How does a small helical protein grip a surface where oily side chains lie among negative charges? This site on a serine/threonine protein phosphatase from Micrococcaceae poses that problem. Its strands and a helix present phenylalanines and leucines, bordered by aspartates, glutamates and backbone groups available for hydrogen bonding.

Target sequence: MADDTTFPHVRGSDNEHVGYLRLSEDGRFVPIDLMWNELAGPQELTDAEALLEELGLSYLAEDWLLDVEDHPEPVKVRIREITPERITVASADYGYPADIGTPFVLPNPAPALRRA

Starting minibinder, 94 residues: SLEYRRRKARKLVRRLASLMEGADPGLLNEIRRLLEDNANASEKDIRRMLKERFPGLSDSITDLFIYLYKNAKGNGLFGHLRMFFEELIRLANQ

Computed backbone of the complex, before any changes:
């Protein structure tokens, strides 16, 4: 989560916001993706930057599963928009009671959201 | 905002101070001058210069000075480096 020790990381090659670096007490950096997942433990600065730049943003385009309250199965979704505070997903599941493309606005991080 | 950006930069300063307890003010001023004199250097060049001129600095402390440098440049705070180093000296020696 964003706090005073967490800094956005912008990839120099394309100026894309690819994640965050959190400053640890020992002066190392924890690489964190846009969904607030820690990619590794504390790393030297160059190594942490490399992990984020290599990961890039392609994981946001994958299929995700959303756990919906009182629903027996997760809903397949695609991420439409992400900010530090919010993730907007759209349903990609023909069997769910809502039409394909139904938006779900989630907090970021989103505990109900996981990889398919 | 400028205040938010200054507050985040001060977090870096406080972390440096905790890792550099008792550091010689002369050393810290030399580091400040190196950063100020090389405003247009790449991260790679700054790292090389710091390691060459100050080989006693740990990699973590070197990384923090590099990150303070980058943060200050990216947030329009490079002109405030003297103020940040004055605070660093004060906190490290209280």
């Amino acid at each position: 989560m964003a706090d005073d020790t967490t800094f956005p990381h912008v990839r120099g090659s394309d100026n894309e916001h690819v994640g965050y670096l959190r400053l640890s007490e020992d002066g190392r950096f924890v690489p964190i993706d846009l969904m607030w997942n820690e990619l590794a433990g504390p790393q030297e600065l160059t190594d942490a930057e490399a992990l984020l730049e290599e990961l890039g943003l392609s994981y946001l385009a994958e299929d995700w599963l959303l756990d919906v309250e009182d629903h027996p199965e997760p809903v397949k979704v695609r991420i439409r928009e992400i900010t530090p505070e919010r993730i907007t997903v759209a349903s990609a599941d023909y069997g769910y009671p809502a039409d394909i493309g139904t938006p779900f606005v989630l907090p970021n991080p989103a505990p109900a959201l996981r990889r398919a | 905002s400028l205040e938010y950006r200054r507050r985040k930069a001060r977090k870096l300063v406080r972390r440096l101070a905790s890792l550099m307890e008792g550091a010689d003010p002369g050393l810290l001023n030399e580091i400040r001058r190196l950063l100020e004199d090389n405003a247009n250097a790449s991260e790679k060049d700054i790292r090389r210069m710091l390691k060459e001129r100050f080989p006693g600095l740990s990699d973590s402390i070197t990384d923090l000075f590099i990150y303070l440098y980058k943060n200050a440049k990216g947030n329009g705070l490079f002109g405030h480096l003297r103020m940040f180093f004055e605070e660093l000296i004060r906190l490290a020696n209280q």

Every structure and every verdict on binding here comes from computation, not from experiment. Each variant places one mutation in the incumbent, the best binder so far, and is compared with it.

## Variant 1: L64T

What does L64T, in the binder's helix 4, do?

Prediction: Predicted affinity is lower. Leu64 rests against the target's Leu23, Gly27 and Phe29, whereas the threonine variant cannot be placed reliably. A hydroxyl probably suits this nonpolar patch poorly.

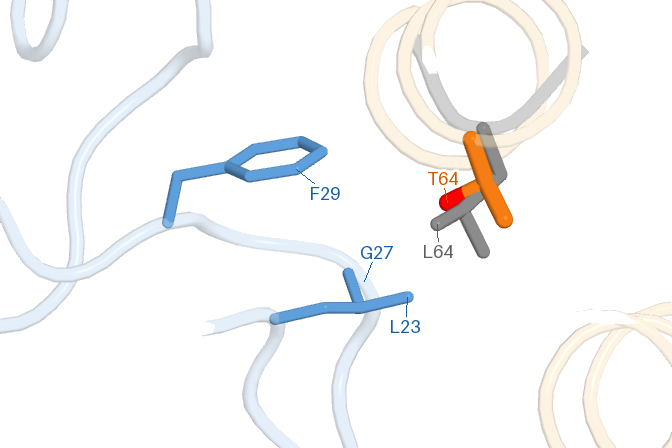
L64T beside target Leu23, Gly27 and Phe29, with the old side chain gray, the new one orange and target residues blue. Throughout, dashed lines are the polar contacts of just the one model drawn; the text counts only contacts that most of the models share.

## Variant 2: S60H

How does S60H, a turn earlier in helix 4, fare?

Prediction: It underperforms in silico. Ser60 hydrogen-bonds to the backbone of target Asp26 and sits against Gly27. Histidine yields no dependable model of the complex; its ring may be too bulky so near this loop.

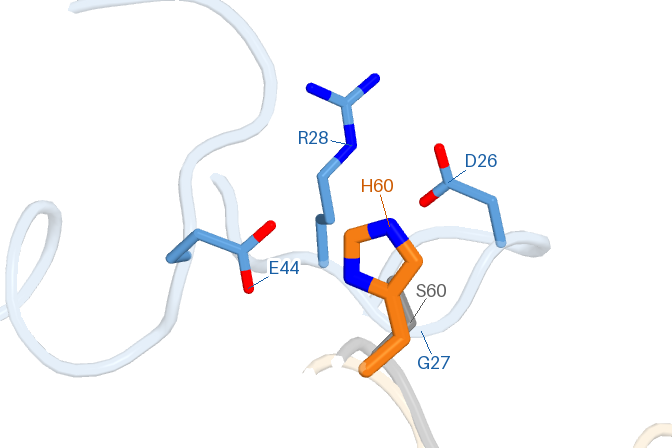
S60H with target Asp26, Gly27, Arg28 and Glu44.

## Variant 3: K8I

What follows from K8I in helix 1?

Prediction: Predicted binding is reduced. Lys8 hydrogen-bonds to the target backbone at Asp3 and Thr6 and lies against Asp4 and Phe7. The variant's placement is uncertain, but an isoleucine side chain cannot donate those bonds, which may explain the loss.

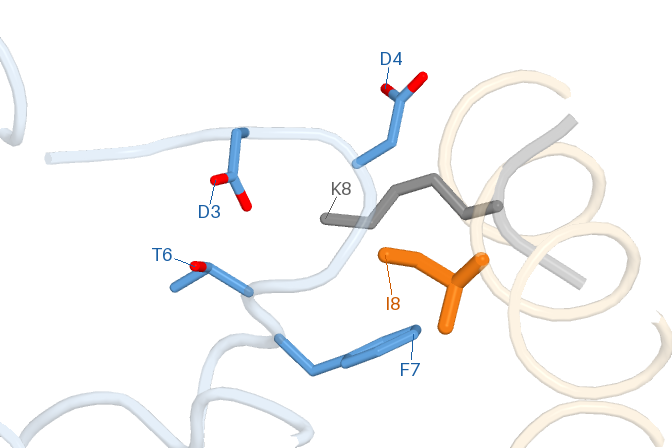
K8I laid onto the earlier design's pose, with target Asp3, Asp4, Thr6 and Phe7.

## Variant 4: Y67F

What happens when Y67F removes a hydroxyl from helix 4?

Prediction: Predicted affinity is much higher, and this variant becomes the incumbent. Both rings contact the target's Phe7, Leu21, Phe29 and Leu45. Since all these partners are hydrophobic, phenylalanine plausibly avoids the cost of stripping water from a hydroxyl.

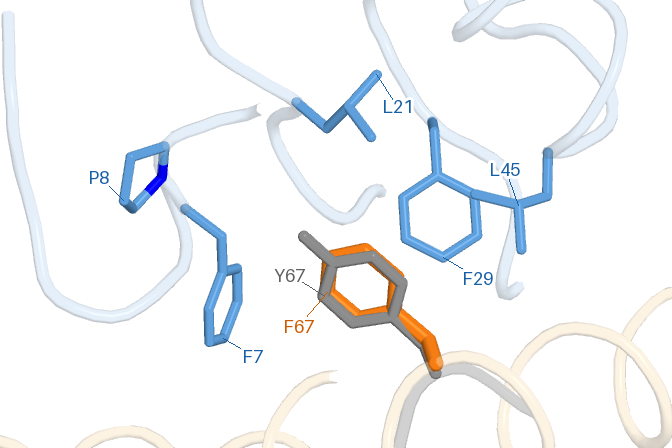
Y67F among target Phe7, Pro8, Leu21, Phe29 and Leu45.

## Variant 5: L12F

How does L12F, in helix 1, compare?

Prediction: The modelled interaction gets weaker. Leu12 touches target Phe7, and phenylalanine also reaches Leu23. However, binder Arg7 loses its salt bridge to target Asp4, and binder Asn71 leaves target Phe7. The larger ring may shift neighbouring contacts.

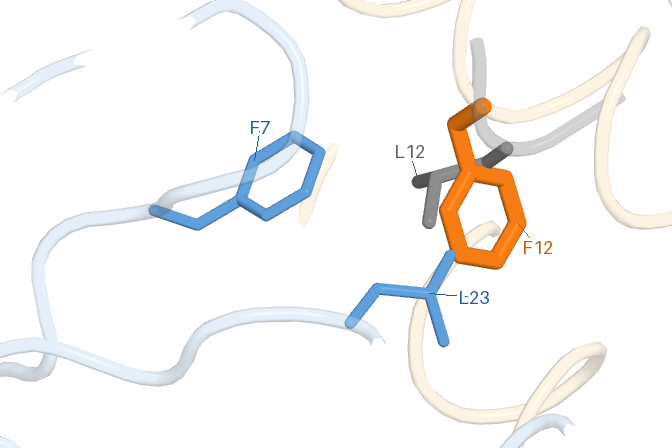
L12F beside target Phe7 and Leu23.

## Variant 6: L64K

What is the effect of L64K in helix 4?

Prediction: It is predicted to be severely damaging. The incumbent's Leu64 covers target Leu23 and Gly27, while lysine leaves no convincing bound arrangement. Although the target is acidic, burying a charge on this nonpolar spot is probably costly.

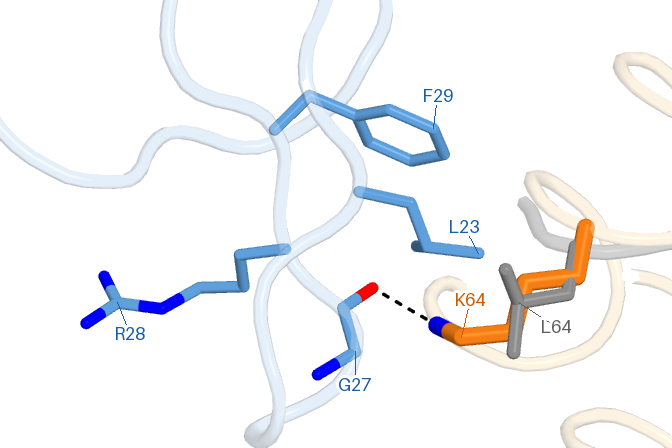
L64K with target Leu23, Gly27, Arg28 and Phe29.

## Variant 7: L64V

What does L64V do at the same position?

Prediction: Predicted binding is improved, and the incumbent now carries Y67F+L64V. Valine keeps leucine's contacts with target Leu23 and Gly27. Among other shifts, binder Leu19 meets target Asp26, and binder Lys8 bonds to the backbone of target Asp3. A compact side chain may let the helices settle better, provided it is nonpolar, unlike the similarly shaped threonine.

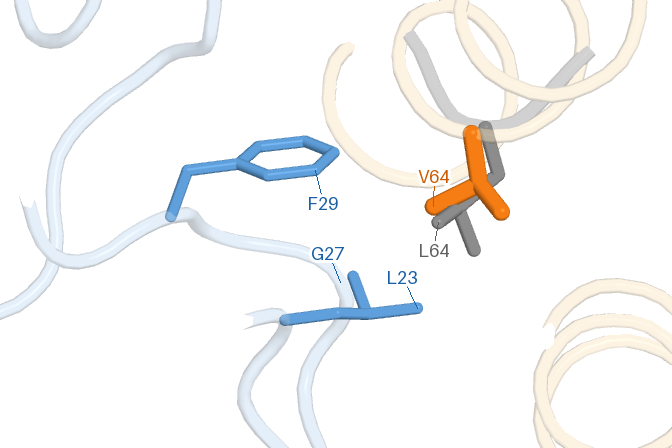
L64V beside target Leu23, Gly27 and Phe29.

## Variant 8: E21P

How does E21P, in a binder loop, fare?

Prediction: Predicted binding is essentially unchanged, and the incumbent stays. Neither glutamate nor proline makes lasting contact with the target, which probably explains the indifference.

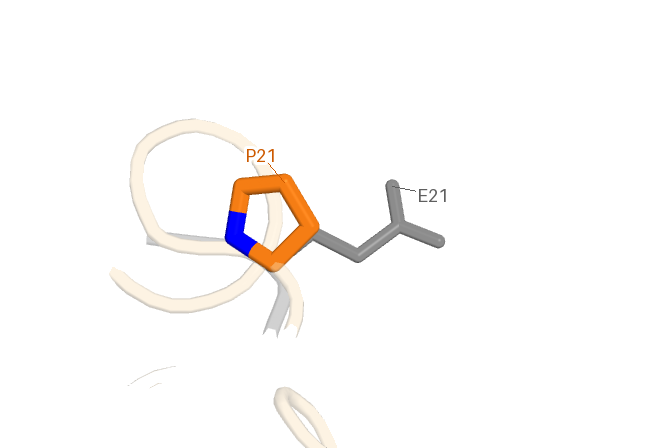
E21P, with no target residue near enough to draw.

## Variant 9: E43R

What happens when E43R reverses a charge in helix 3?

Prediction: Predicted affinity is much lower. Glu43 lies near the like-charged target Glu49, and arginine turns that pairing into a salt bridge. Binder Lys70 also gains a hydrogen bond to target His9, but binder Arg47 loses its bond to target Thr46. Neighbouring arginines may disturb each other, though the contacts do not fully explain so large a drop.

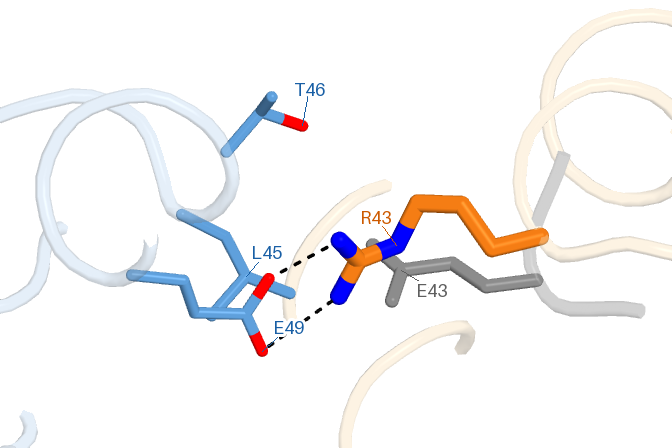
E43R with target Leu45, Thr46 and Glu49.

## Variant 10: L12I

What follows from L12I in helix 1?

Prediction: It outperforms the incumbent in silico and is carried forward. Isoleucine keeps the contact with target Phe7 and adds Leu23, while binder Arg15 gains packing against target Ser24. Phenylalanine reaches Leu23 too, so the advantage may lie in doing so without extra bulk.

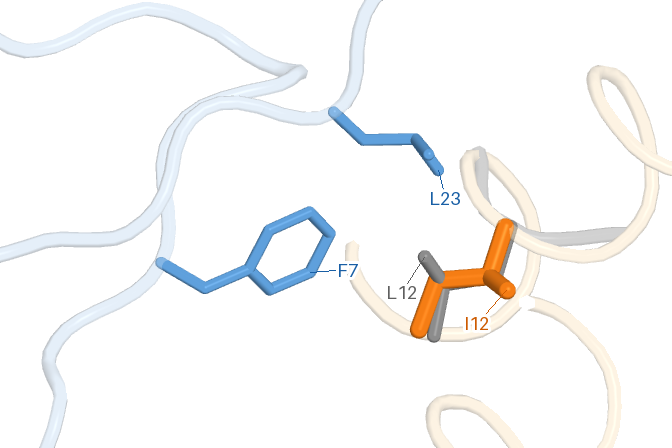
L12I beside target Phe7 and Leu23.

## Variant 11: D63Q

How does D63Q, in helix 4, compare?

Prediction: The modelled interaction gets weaker. Asp63 both leans on target Leu45 and hydrogen-bonds to its backbone. Glutamine retains only the packing, suggesting that the bond matters and depends on aspartate's shorter reach or its charge.

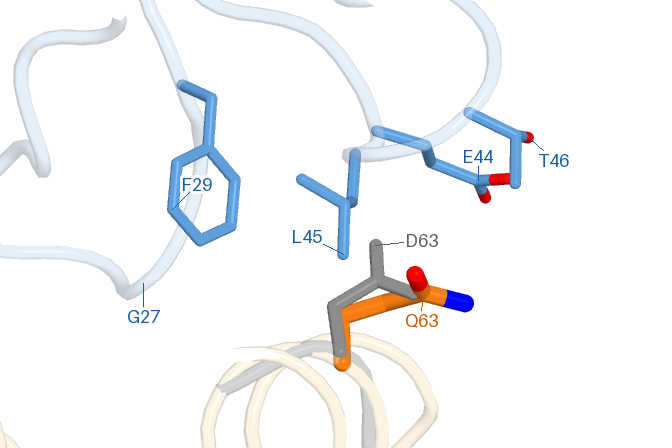
D63Q with target Gly27, Phe29, Glu44, Leu45 and Thr46.

## Variant 12: F67Q

What is the effect of F67Q in helix 4?

Prediction: Predicted binding is sharply reduced. The incumbent's Phe67 nestles among target Phe7, Phe29 and Leu45, but with glutamine no trustworthy complex emerges. A flexible polar amide presumably cannot replace the ring in this hydrophobic cluster.

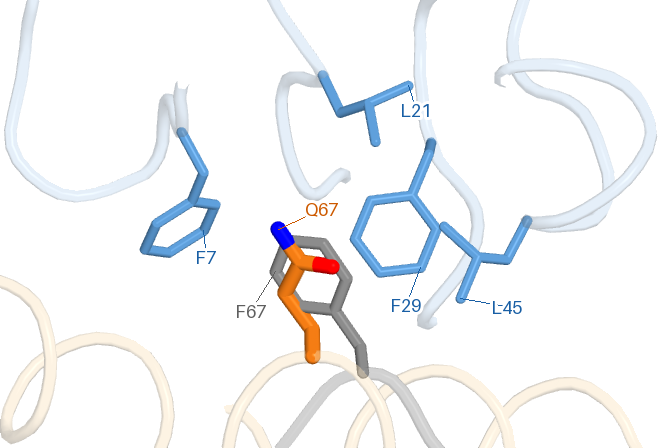
F67Q among target Phe7, Leu21, Phe29 and Leu45.

## Variant 13: L19Y

What does L19Y do in helix 1?

Prediction: It underperforms in silico by a wide margin. Leu19 rests on target Asp26. Tyrosine instead touches target Gly27 and hydrogen-bonds to the backbone of Glu25 and Gly27. These contacts look favorable and do not account for the result.

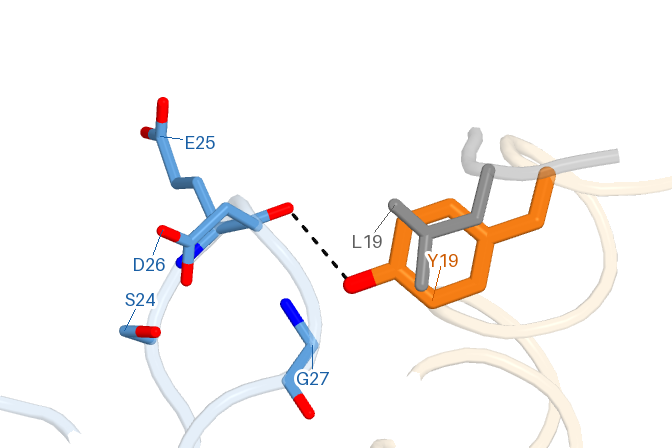
L19Y beside target Ser24, Glu25, Asp26 and Gly27.

## Variant 14: F67Y

What happens when F67Y returns tyrosine to helix 4?

Prediction: Predicted affinity is lower. Tyrosine keeps target Phe7, Phe29 and Leu45 as partners and adds Leu21. However, binder Lys8, Ile12 and Ile66 lose contacts with target Asp3, Leu23 and Leu45, respectively. As in the earlier comparison, the hydroxyl appears ill suited to its surroundings.

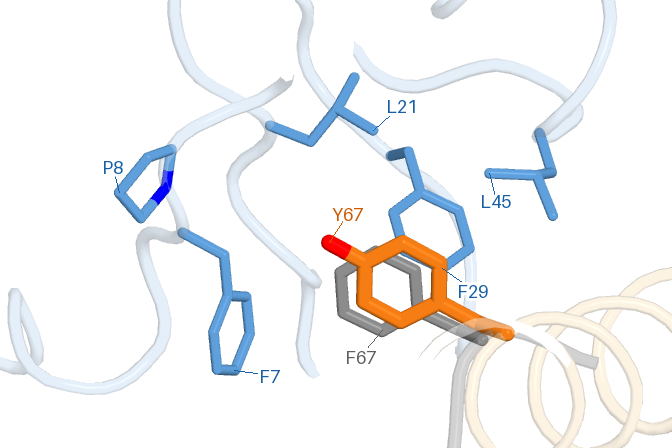
F67Y among target Phe7, Pro8, Leu21, Phe29 and Leu45.

## Variant 15: K8Q

How does K8Q, in helix 1, fare?

Prediction: It is predicted to be tolerated, with no clear gain, and is not kept. Lys8 bonds to the target backbone at Asp3, Asp4 and Thr6, whereas glutamine only grazes Thr6, Phe7 and Pro8. Neighbours may compensate: binder Lys11 trades its salt bridge with target Asp4 for a backbone bond to Thr6, and binder Arg14 takes over the bridge.

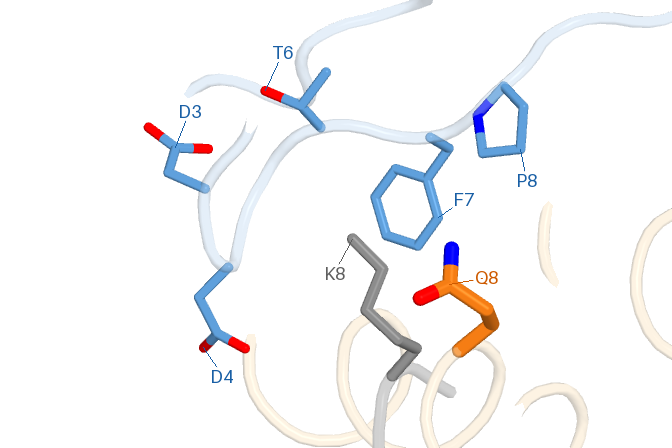
K8Q with target Asp3, Asp4, Thr6, Phe7 and Pro8.

## Variant 16: D63Y

What follows from D63Y in helix 4?

Prediction: The modelled interaction gets far weaker. Asp63 bonds to the backbone of target Leu45, while the tyrosine variant finds no well-defined position on the target. The ring probably sacrifices that bond and crowds the surface as well.

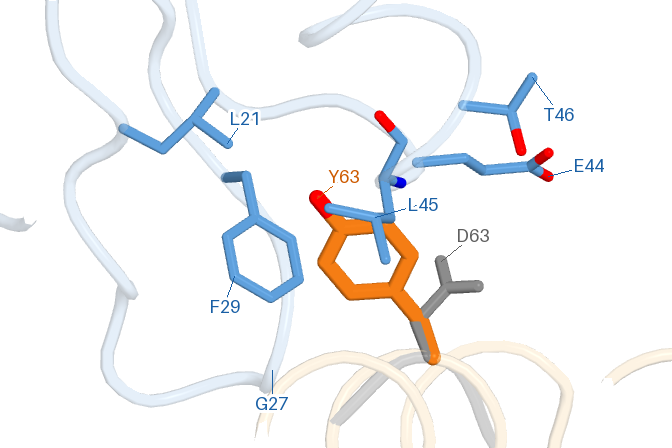
D63Y laid onto the earlier design's pose, with target Leu21, Gly27, Phe29, Glu44, Leu45 and Thr46.

## What the target wants

The best design overall is variant 10, Y67F+L64V+L12I, whose predicted affinity is much higher than that of the start.

Final sequence: SLEYRRRKARKIVRRLASLMEGADPGLLNEIRRLLEDNANASEKDIRRMLKERFPGLSDSITDVFIFLYKNAKGNGLFGHLRMFFEELIRLANQ

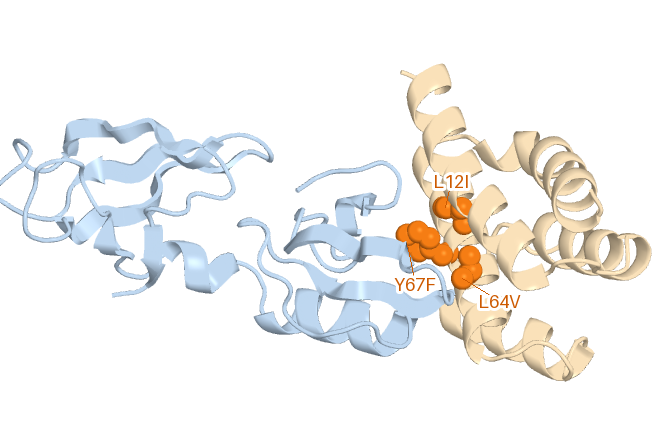
The final complex, with the target pale blue, the binder pale orange and side chains that differ from the start as orange spheres.

The predictions favor a closely fitted hydrophobic centre. Binder Phe67 supplies a ring without a hydroxyl to target Phe7, Phe29 and Leu45. Binder Val64 offers a compact nonpolar group to target Leu23 and Gly27, and binder Ile12 spans target Phe7 and Leu23 without aromatic bulk.

Around that centre, they favor short polar side chains that bond to backbone: binder Ser60 to target Asp26, and binder Asp63 to target Leu45. Binder position 8 accepts lysine or glutamine, while isoleucine is disfavored. Binder Leu19 and Glu43 each fare much better than the one replacement tried.

The predictions argue against polar or charged groups at binder positions 64 and 67, and against rings at 12, 19, 60 and 63. They also caution against judging a mutation by a new salt bridge or hydrogen bond alone, since either can accompany a large fall in predicted affinity.